How an antibody meets a helical face rich in tyrosine and arginine

The surface covered by this binder is the side of a helical protein, where tyrosine and isoleucine side chains lie among arginines, lysines and glutamates. A binder here has to cover greasy and aromatic patches while also answering a good deal of charge. The target is a WXG100 family type VII secretion target from Lachnospiraceae, and the sequence used may be one domain of it. The binder is an antibody Fv, a heavy-chain variable domain paired with a light-chain one. Every structure and every binding effect described here is computed, not measured, and whether any of these designs really binds is unknown.

Target sequence: MYEFDVVSMEHYCDEMRQVVSVMRDNLQNLENLVMGIHGSWQGEAEQIYEAKIIYVRYRYIMLLEFFERYIEVLEKSADICAENEESIRLKLINV

Starting design, heavy chain then light chain: VH: EVQLVESGGGLVQPGGSLRLSCAASGFTLSDYEIHWVRQAPGKGLEWVASIDPSDGLTSYADSVKGRFTISADTSKNTAYLQMNSLRAEDTAVYYCAREREPDEDTEYTLLPAAYWGQGTLVTVSS VL: DIQMTQSPSSLSASVGDRVTITCRASQSIYSQLAWYQQKPGKAPKLLIYSANNLQSGVPSRFSGSRSGTDFTLTISSLQPEDFATYYCQQLLLPPFTFGQGTKVEIK

Modelled complex:
């Protein structure tokens, strides 16, 4: 027996977007710091370390894109619910 | 023996839909990333999409994002590419590919595709 | 997007020749590059991973190297079975772009 609150849902989606944006910025900052070390460290071990960081970034970006899609689904679901409630209200008024 | 067999290609009109299958054998699908790579007739290779079947995370080329969906059914050891809103420029041979086996140094790194199917042709034409 | 520019687009060489194919990345990709061979009507075959590591089962006449953003595939002594098109692929960032290919023809 949940009452669906479209306005609160849109607010939470906006907050989630802000969190995702901060996560993207933090990943970029970490990558910049790691790549700064690269110039003072050469060899096979450094190349292996780079490949693992590149993989972590790839996986992290895939996760961020998943969250962005999840937020879009939530917003579309909220919009559909608001439209259905208004349609039902209009039908009841016309009875 | 590691094998990948694509199916589901064919002729379809613009705006149509098609689902490709990639039946895997000789390995457990959830242990490896799976890729779709396409090649238009007489042209080069183009990466389309990737999936890690263990957690379902995906990545797509911009040219197909929003229209194509890569998925995996680990119970059938099969990956899929759902193609919607098809365009003439989607005409290509579509390959399913699996990443190479990691060793201790390459575990948790991006690995290129070492195993490929023979491809399935998709033709989008009026 | 990272552009991968291969040169030459095609070449002809004799059996026994040393053949060099170059791939240039539009930005640093570190050693995140693979080389593939594709024969007409066949799927690609992985030759080189991580810029300079030979894939299992690939003949030792194939080798890869890196200088900055320039990557080189070398065939030390070309054989008749090496007639094919060769592609590089970057594995740094999606989209994981390929070079446009280099067709090797044997005279």
């Amino acid at each position: 027996m949940y009452e669906f609150d479209v306005v609160s849902m849109e607010h939470y989606c906006d907050e989630m977007r802000q969190v995702v944006s901060v996560m993207r910025d933090n990943l970029q900052n970490l990558e910049n710091l790691v790549m700064g070390i690269h110039g003072s460290w050469q060899g096979e071990a450094e190349q292996i370390y780079e490949a693992k960081i590149i993989y972590v970034r790839y996986r992290y970006i895939m996760l961020l894109e998943f969250f962005e899609r999840y937020i879009e689904v939530l917003e579309k679901s909220a919009d559909i619910c608001a439209e259905n409630e208004e349609s039902i209200r209009l039908k009841l008024i016309n009875v | 023996e590691v094998q990948l067999v694509e199916s589901g290609g064919g002729l379809v009109q613009p705006g149509g839909s098609l689902r490709l299958s990639c039946a895997a054998s000789g390995f457990t699908l959830s242990d490896y990333e799976i890729h779709w790579v396409r090649q238009a007739p007489g042209k080069g290779l183009e990466w389309v999409a990737s999936i890690d079947p263990s957690d379902g995370l995906t990545s797509y080329a911009d040219s197909v994002k929003g229209r194509f969906t890569i998925s995996a059914d680990t119970s059938k050891n099969t990956a899929y590419l759902q193609m919607n809103s098809l365009r003439a420029e989607d005409t290509a041979v579509y390959y399913c590919a699996r990443e190479r086996e990691p060793d201790e140094d390459t575990e948790y790194t991006l690995l290129p595709a070492a195993y490929w199917g023979q491809g399935t042709l998709v033709t989008v034409s009026s | 997007d990272i552009q991968m520019t291969q040169s030459p687009s095609s070449l002809s060489a004799s059996v026994g020749d040393r053949v060099t194919i170059t791939c240039r990345a539009s930005q640093s990709i570190y050693s995140q590059l693979a080389w593939y061979q594709q024969k007409p009507g066949k799927a690609p075959k992985l030759l080189i991973y991580s810029a300079n590591n030979l894939q299992s089962g690939v003949p030792s006449r194939f080798s890869g190297s890196r200088s900055g953003t320039d990557f080189t595939l070398t065939i030390s002594s070309l054989q008749p079975e090496d007639f094919a098109t060769y592609y590089c692929q970057q594995l740094l960032l999606p989209p994981f772009t390929f070079g446009q290919g280099t067709k090797v023809e044997i005279k």

Residues are numbered sequentially along each chain. In the starting model, heavy-chain E33, D52 and D55 form salt bridges with target R59, an acidic cluster around one positive charge. Heavy-chain L57 rests against target M62 and F66. The third heavy-chain loop runs along target I48, A51, K52, Y55 and Y58, using D105, E107, Y108, T109 and L110. Light-chain Y30, Q32 and L92 gather around target I54, L93 lies on target R57, and P94 and F96 cover target Y58. Each design below changes one or two residues of the running best, meaning the best design so far, and is compared with it.

The first design combines heavy-chain replacements L57M and D105E. L57 touches target M62 and F66 from the second heavy-chain loop, and D105 lies against target I48 from the third. The predicted effect is negative, so the starting design remains the running best. The model does not settle on a reliable placement for the pair, so no new contacts can be read and the contacts offer no explanation.

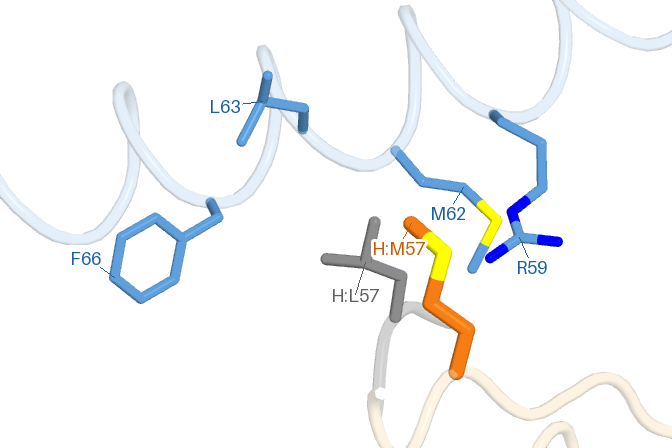
Heavy-chain L57M, with the old side chain in gray, the new one in orange and target R59, M62, L63 and F66 in blue. Only one of the repeated predictions is pictured each time, with dashes for its possible hydrogen bonds; the description keeps to bonds found in a majority of the models.

Another design pairs L57N with Y108F, both in the heavy chain. L57 again starts on target M62 and F66, while Y108 lies on target Y55. Together they are predicted to weaken binding, and neither is kept. N57 still meets M62 but no longer F66; F108 touches target K52, Y55 and V56. The binder shifts, and heavy-chain D105 and T109 lose their contacts with I48, A51 and K52, although light-chain Y30 gains some with Q47, E50 and A51. A polar asparagine probably suits the greasy M62 and F66 less well than leucine, but the pair leaves the cause shared.

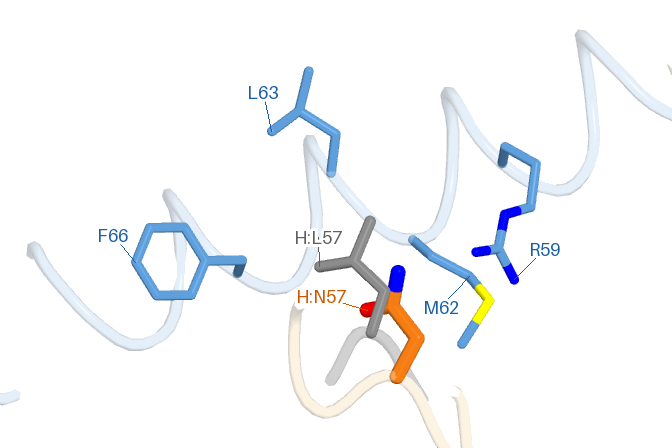
Heavy-chain L57N beside target R59, M62, L63 and F66.

Next come S50F and D105L in the heavy chain. S50 only grazes target Y58, and D105 lies on target I48. The result is a predicted loss, and the starting design stands. F50 does no more than graze Y58 in its turn, so its added bulk finds little to cover. L105 stays on I48, and its backbone hydrogen-bonds to target K52. The binder moves, however: D52 no longer lies along R59, L57 leaves F66, and T109 leaves A51. The loss may come from this disturbance, and the two replacements cannot be separated.

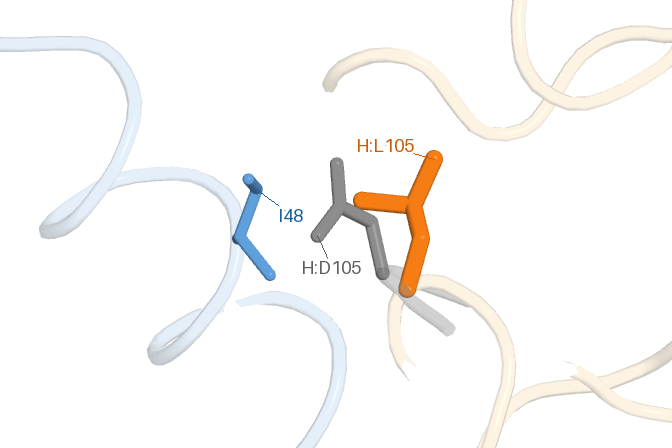
Heavy-chain D105L beside target I48.

Heavy-chain L57I is tried with light-chain S31T. L57 covers target M62 and F66, and S31 sits at the edge of target Q47. Binding is predicted to weaken, and both residues revert. I57 now contacts R59 and M62 but not F66, while T31 has no lasting contact with the target. Heavy-chain Y108 also loses Y55. Isoleucine is as greasy as leucine but branched differently, so shape may matter at position 57, though the pairing leaves this open.

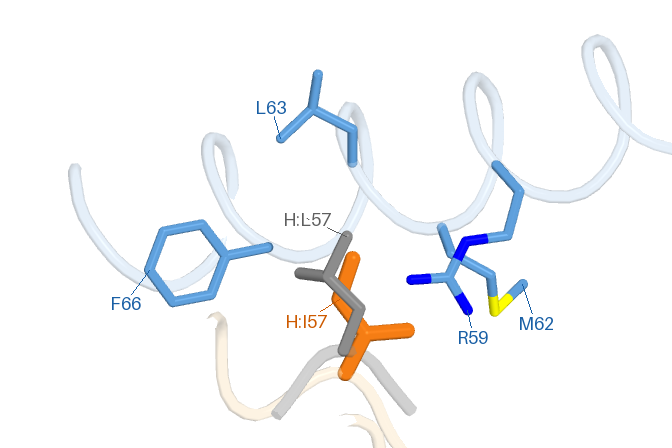
Heavy-chain L57I beside target R59, M62, L63 and F66.

One design carries D105E alone, in the third heavy-chain loop, where D105 touches target I48. The predicted effect is neutral, and D105 is kept. E105 still touches I48, and its backbone hydrogen-bonds to target K52. Since glutamate keeps the negative charge and adds only a little length, a similar result is plausible. It also suggests that the loss seen when D105E accompanied L57M came mostly from the methionine, if the two effects simply add.

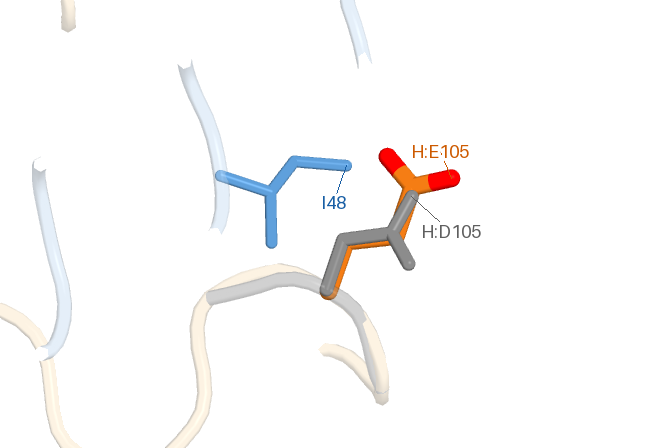
Heavy-chain D105E beside target I48.

The neighbouring heavy-chain residue, E104, is replaced by aspartate: E104D. E104 comes only marginally near target K52. No meaningful change in binding is predicted, and E104 stays. D104 keeps the same marginal contact. Charge is preserved at a place that does little at the interface, which likely explains the small consequence.

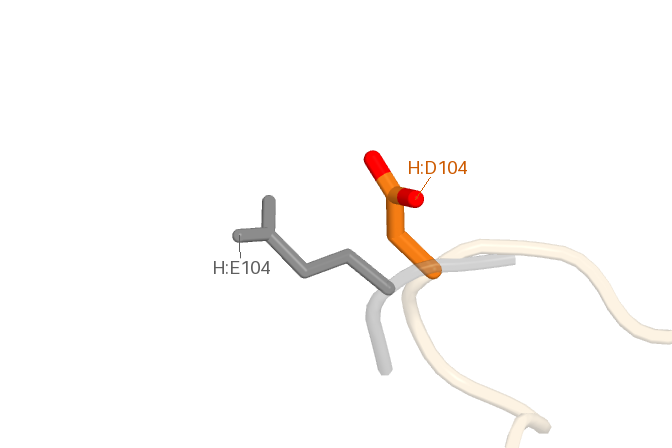
Heavy-chain E104D, with no target residue close enough to be drawn.

Heavy-chain L110T and light-chain L92F come together. L110 lies on target Y55 and Y58, and L92 on target I54. Predicted binding stays about level, so neither is carried forward. T110 exchanges its greasy contacts for a hydrogen bond to Y58, and F92 remains on I54. The binder shifts, losing heavy-chain contacts with I48, F66 and A51 but gaining others with K52, Q47 and E50. These gains and losses may roughly cancel, and the pair does not show what either replacement does alone.

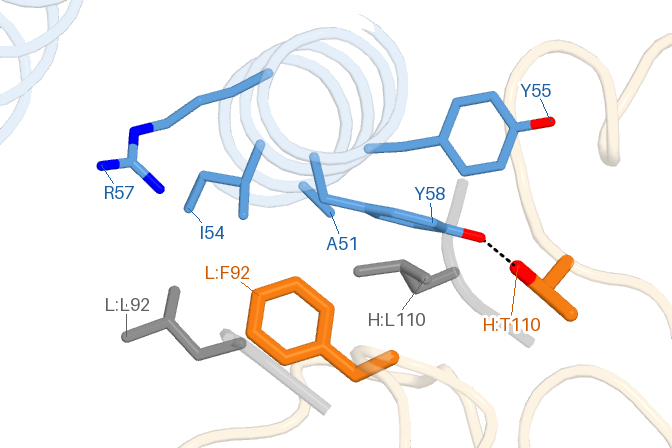
Heavy-chain L110T and light-chain L92F beside target A51, I54, Y55, R57 and Y58.

Two light-chain replacements follow, Y30H and L93I. Y30, in the first light-chain loop, touches target M35, E50 and I54; L93, in the third, lies on target R57. This pair is predicted to strengthen binding, and both replacements enter the running best. H30 touches H38, E50 and I54 and hydrogen-bonds to E50, while I93 moves its contact to target I61. Heavy-chain S59 also gains a hydrogen bond to target E65. A polar histidine beside an acidic glutamate is a plausible source of the gain, but the two changes arrive together.

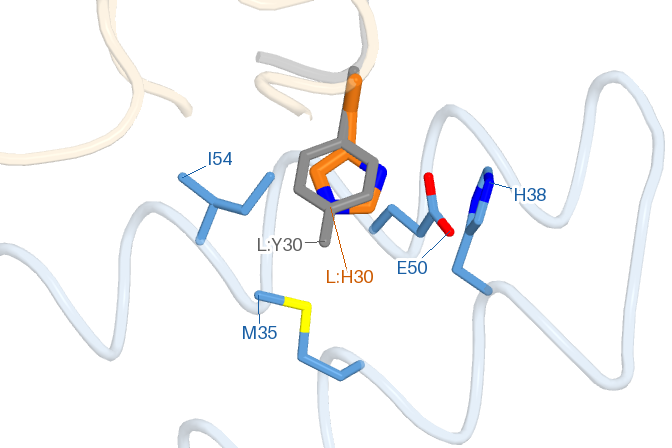
Light-chain Y30H beside target M35, H38, E50 and I54.

On this new background, heavy-chain E33A is combined with D105N. E33 touches target Y58, hydrogen-bonds to it and forms a salt bridge with target R59; D105 lies on I48. A large predicted loss follows, and both acids are restored. The model gives no dependable placement, so the new contacts are unknown. Alanine cannot supply the charge that E33 offers R59, which probably contributes, though D105N also removes a charge and the two are not tested apart.

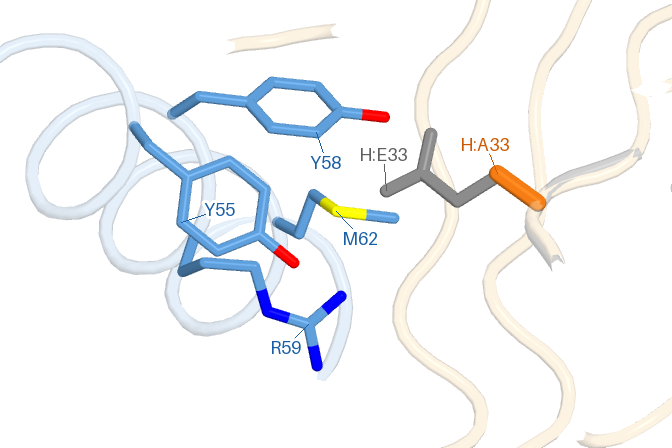
Heavy-chain E33A laid onto the earlier design's pose, beside target Y55, Y58, R59 and M62.

Heavy-chain L110V and light-chain H30Q are the next pair. L110 now touches target Y58, and H30 touches H38, E50 and I54 with a hydrogen bond to E50. Binding is predicted to weaken greatly, and the running best keeps L110 and H30. Again the placement is too uncertain to read. Valine is smaller than leucine and glutamine lacks histidine's ring, so either could leave a contact unfilled, but the contacts do not show which matters.

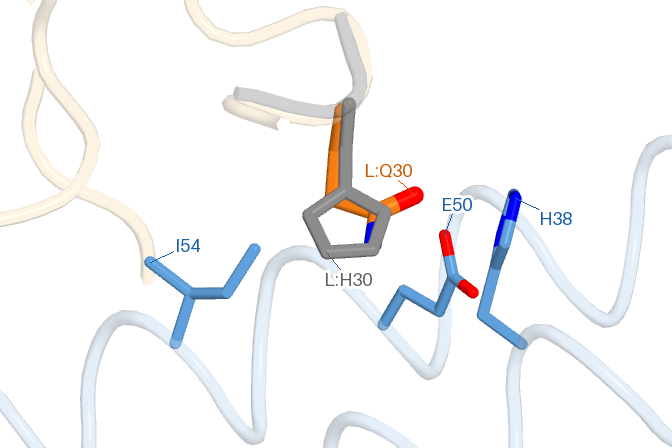
Light-chain H30Q laid onto the earlier design's pose, beside target H38, E50 and I54.

E104D returns, now beside light-chain H30 and I93. Heavy-chain E104 still has only a marginal contact with target K52. As before, the predicted effect is close to nil, and E104 remains. D104 sits in the same marginal way, so the position appears to tolerate either acid on both backgrounds.

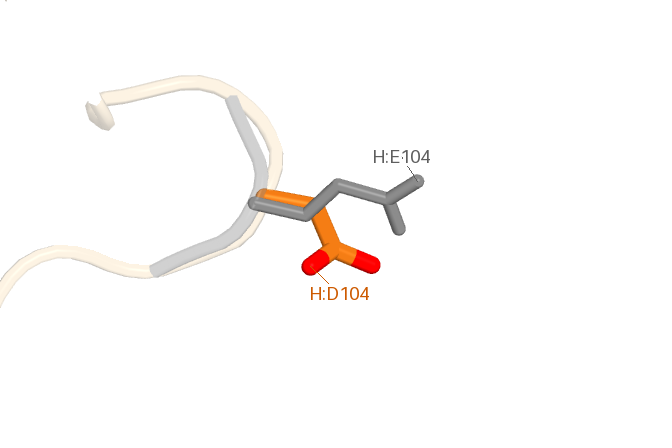
Heavy-chain E104D on the newer background, with no target residue close enough to be drawn.

Light-chain L92N stands alone. In the running best, L92 lies against target I54 and R57. This is a predicted gain, and N92 is carried forward with H30 and I93. The asparagine gives up the greasy contact with I54 and hydrogen-bonds to R57 through both its side chain and its backbone. H30 loses its hydrogen bond to E50, yet the design still improves. A polar side chain probably answers the charged arginine better than leucine does.

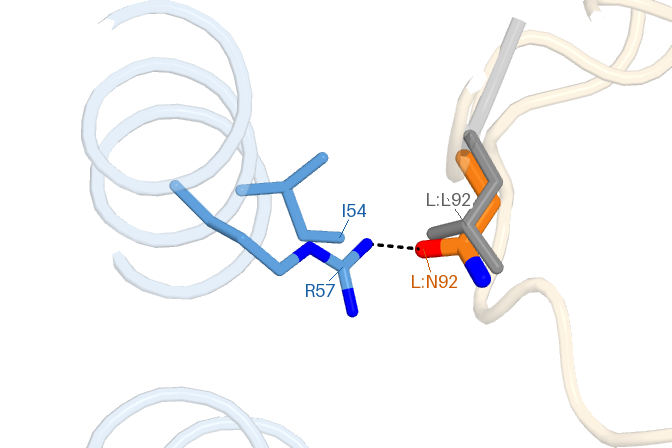
Light-chain L92N beside target I54 and R57.

Light-chain F96G takes the ring from a residue that lies on target Y58. The predicted loss is large, and F96 stays. No trustworthy placement emerges for the variant. Glycine has no side chain with which to cover the tyrosine, a likely reason for the drop.

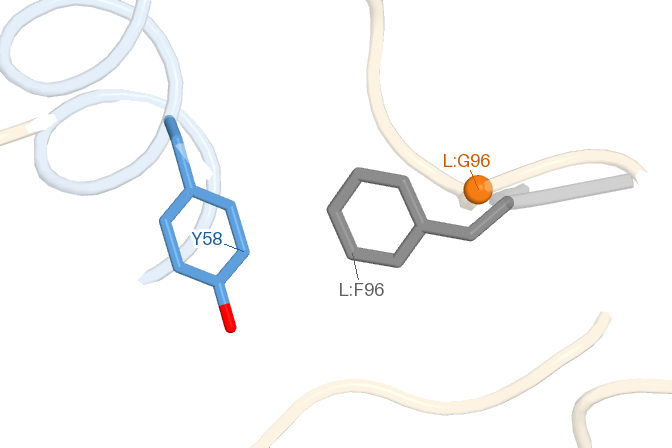
Light-chain F96G laid onto the earlier design's pose, beside target Y58.

Heavy-chain D52S is joined to light-chain N92D. D52 lies along target R59 and forms a salt bridge with it; N92 hydrogen-bonds to target R57 through side chain and backbone. The predicted effect is flat, and D52 and N92 are retained. S52 keeps a hydrogen bond to R59 and touches M62, while D92 forms a salt bridge with R57 and keeps the backbone hydrogen bond. One salt bridge is lost and another gained, which may balance out. Heavy-chain T58 also loses its hydrogen bond to target R69, and D105 comes near the like charge of target E44.

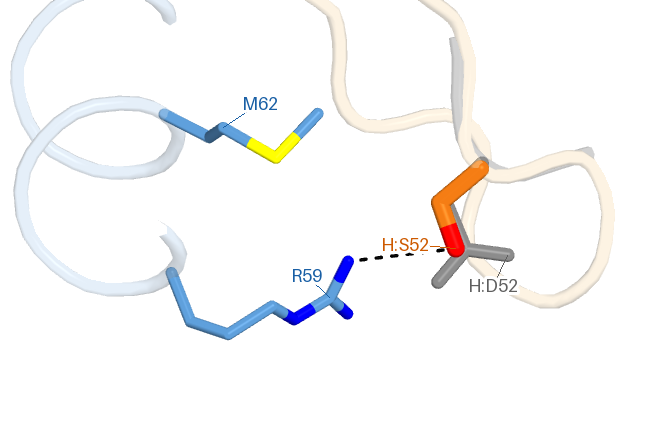
Heavy-chain D52S beside target R59 and M62.

Heavy-chain T58I and T109Y are tried together. T58 hydrogen-bonds to target R69, and T109 touches target A51 and K52. The pair is predicted to weaken binding, so both threonines are kept. I58 only skims M62, E65 and R69, without the hydrogen bond, while Y109 still touches A51 and K52. Elsewhere D105 loses I48, and H30 exchanges V34 for E50. Isoleucine's side chain cannot hydrogen-bond to R69, a likely part of the loss, but the tyrosine's share is unknown.

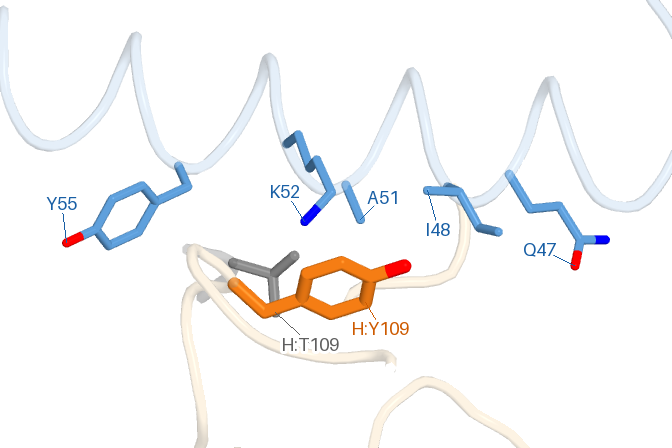
Heavy-chain T109Y beside target Q47, I48, A51, K52 and Y55.

Light-chain F96V tests a smaller greasy residue where F96 covers target Y58. Binding is again predicted to fall sharply, and the phenylalanine remains. V96 keeps no lasting contact with the target. N92 loses its backbone hydrogen bond to R57 and H30 loses V34, although heavy-chain E33 regains a salt bridge with R59. Valine is greasy but small and not aromatic, so Y58 seems to call for a larger, ring-bearing partner.

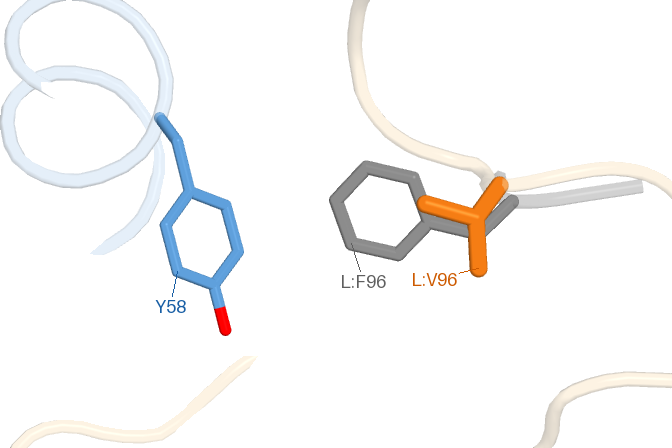
Light-chain F96V beside target Y58.

Light-chain I93L puts back the leucine of the starting design. I93 touches target R57 and I61. The predicted change is negligible, and I93 stays. L93 keeps R57 but loses I61. Both residues are greasy and of similar size, which fits the level result. It also hints that H30 brought more of the earlier joint gain than I93 did, though the background has changed since.

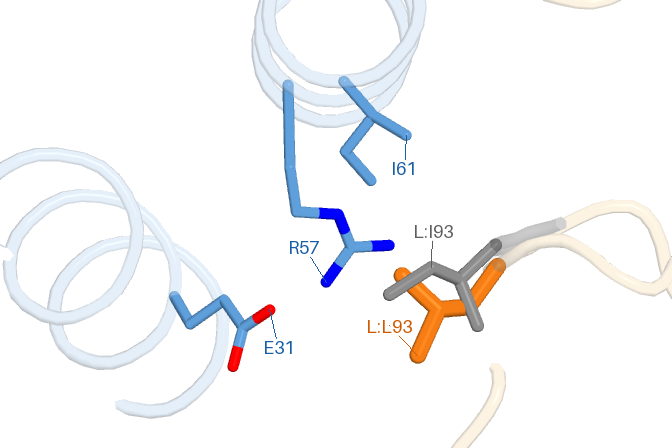
Light-chain I93L beside target E31, R57 and I61.

Heavy-chain L110F enlarges a residue that lies on target Y58. A large loss is predicted, and L110 is kept. F110 touches both Y55 and Y58, so the drop does not come from failing to reach them. Instead the binder shifts: E33 loses its contact and hydrogen bond with Y58, and L57 leaves F66. The bulkier ring may force this movement.

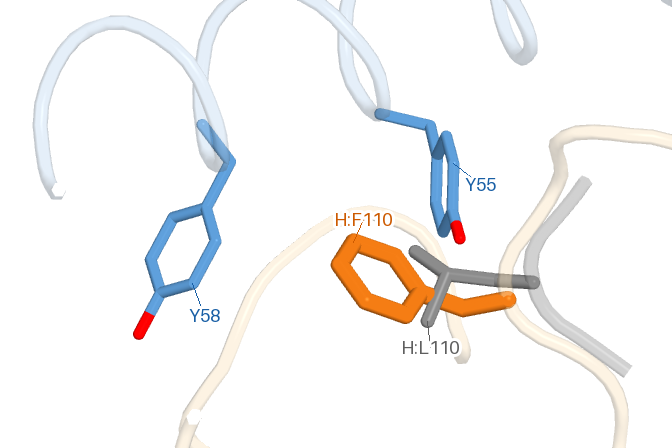
Heavy-chain L110F, with the old binder laid onto the new pose, beside target Y55 and Y58.

The overall best is therefore the starting design with light-chain Y30H, L92N and L93I. It is predicted to bind far better than the start, and its modelled interface carries moderate confidence.

Final design, heavy chain then light chain: VH: EVQLVESGGGLVQPGGSLRLSCAASGFTLSDYEIHWVRQAPGKGLEWVASIDPSDGLTSYADSVKGRFTISADTSKNTAYLQMNSLRAEDTAVYYCAREREPDEDTEYTLLPAAYWGQGTLVTVSS VL: DIQMTQSPSSLSASVGDRVTITCRASQSIHSQLAWYQQKPGKAPKLLIYSANNLQSGVPSRFSGSRSGTDFTLTISSLQPEDFATYYCQQLNIPPFTFGQGTKVEIK

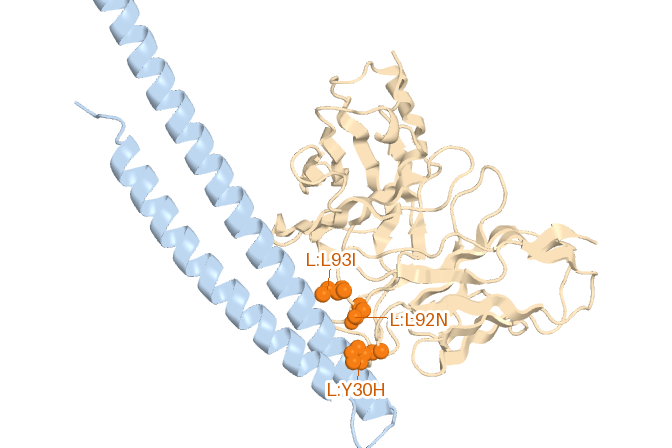
The whole final complex, with the target in pale blue, the binder in pale orange and the side chains that differ from the start as orange spheres.

What this target wants from a binder, as far as the predictions favor anything, is greasy and aromatic cover over its tyrosines and isoleucines, with polar or acidic groups facing its arginines. The clearest need is at light-chain 96, where phenylalanine lies on Y58 and both glycine and valine cost a great deal. Heavy-chain 110 also meets Y58: leucine serves well and phenylalanine disrupts the fit, while threonine and valine were tried only alongside other changes, with differing results.

At light-chain 92, facing R57, the predictions favor asparagine over leucine. Aspartate there can form a salt bridge, but it was seen only with D52S and brought no net gain. Histidine at light-chain 30, near V34, E50 and I54, belongs to the favored design, though its own share is not isolated. Light-chain 93 accepts isoleucine or leucine.

Around R59, acids at heavy-chain 33, 52 and 55 supply matching charge. Removing E33 came with a large loss, but D105N was present too; serine at 52 was tolerated alongside N92D. Leucine at heavy-chain 57 covers M62 and F66, and every design that replaced it fell, always with a second change. Threonine at 58 offers R69 a hydrogen bond that isoleucine cannot. Heavy-chain 104 and 105 accept either acid, so they are poor places to look for large gains.

The predictions advise against shrinking the aromatic cover on Y58, forcing extra bulk in at heavy-chain 110, or giving up polar partners for the arginines without a replacement. They also favor checking the whole interface after each change, since several losses came with contacts slipping far from the altered residue.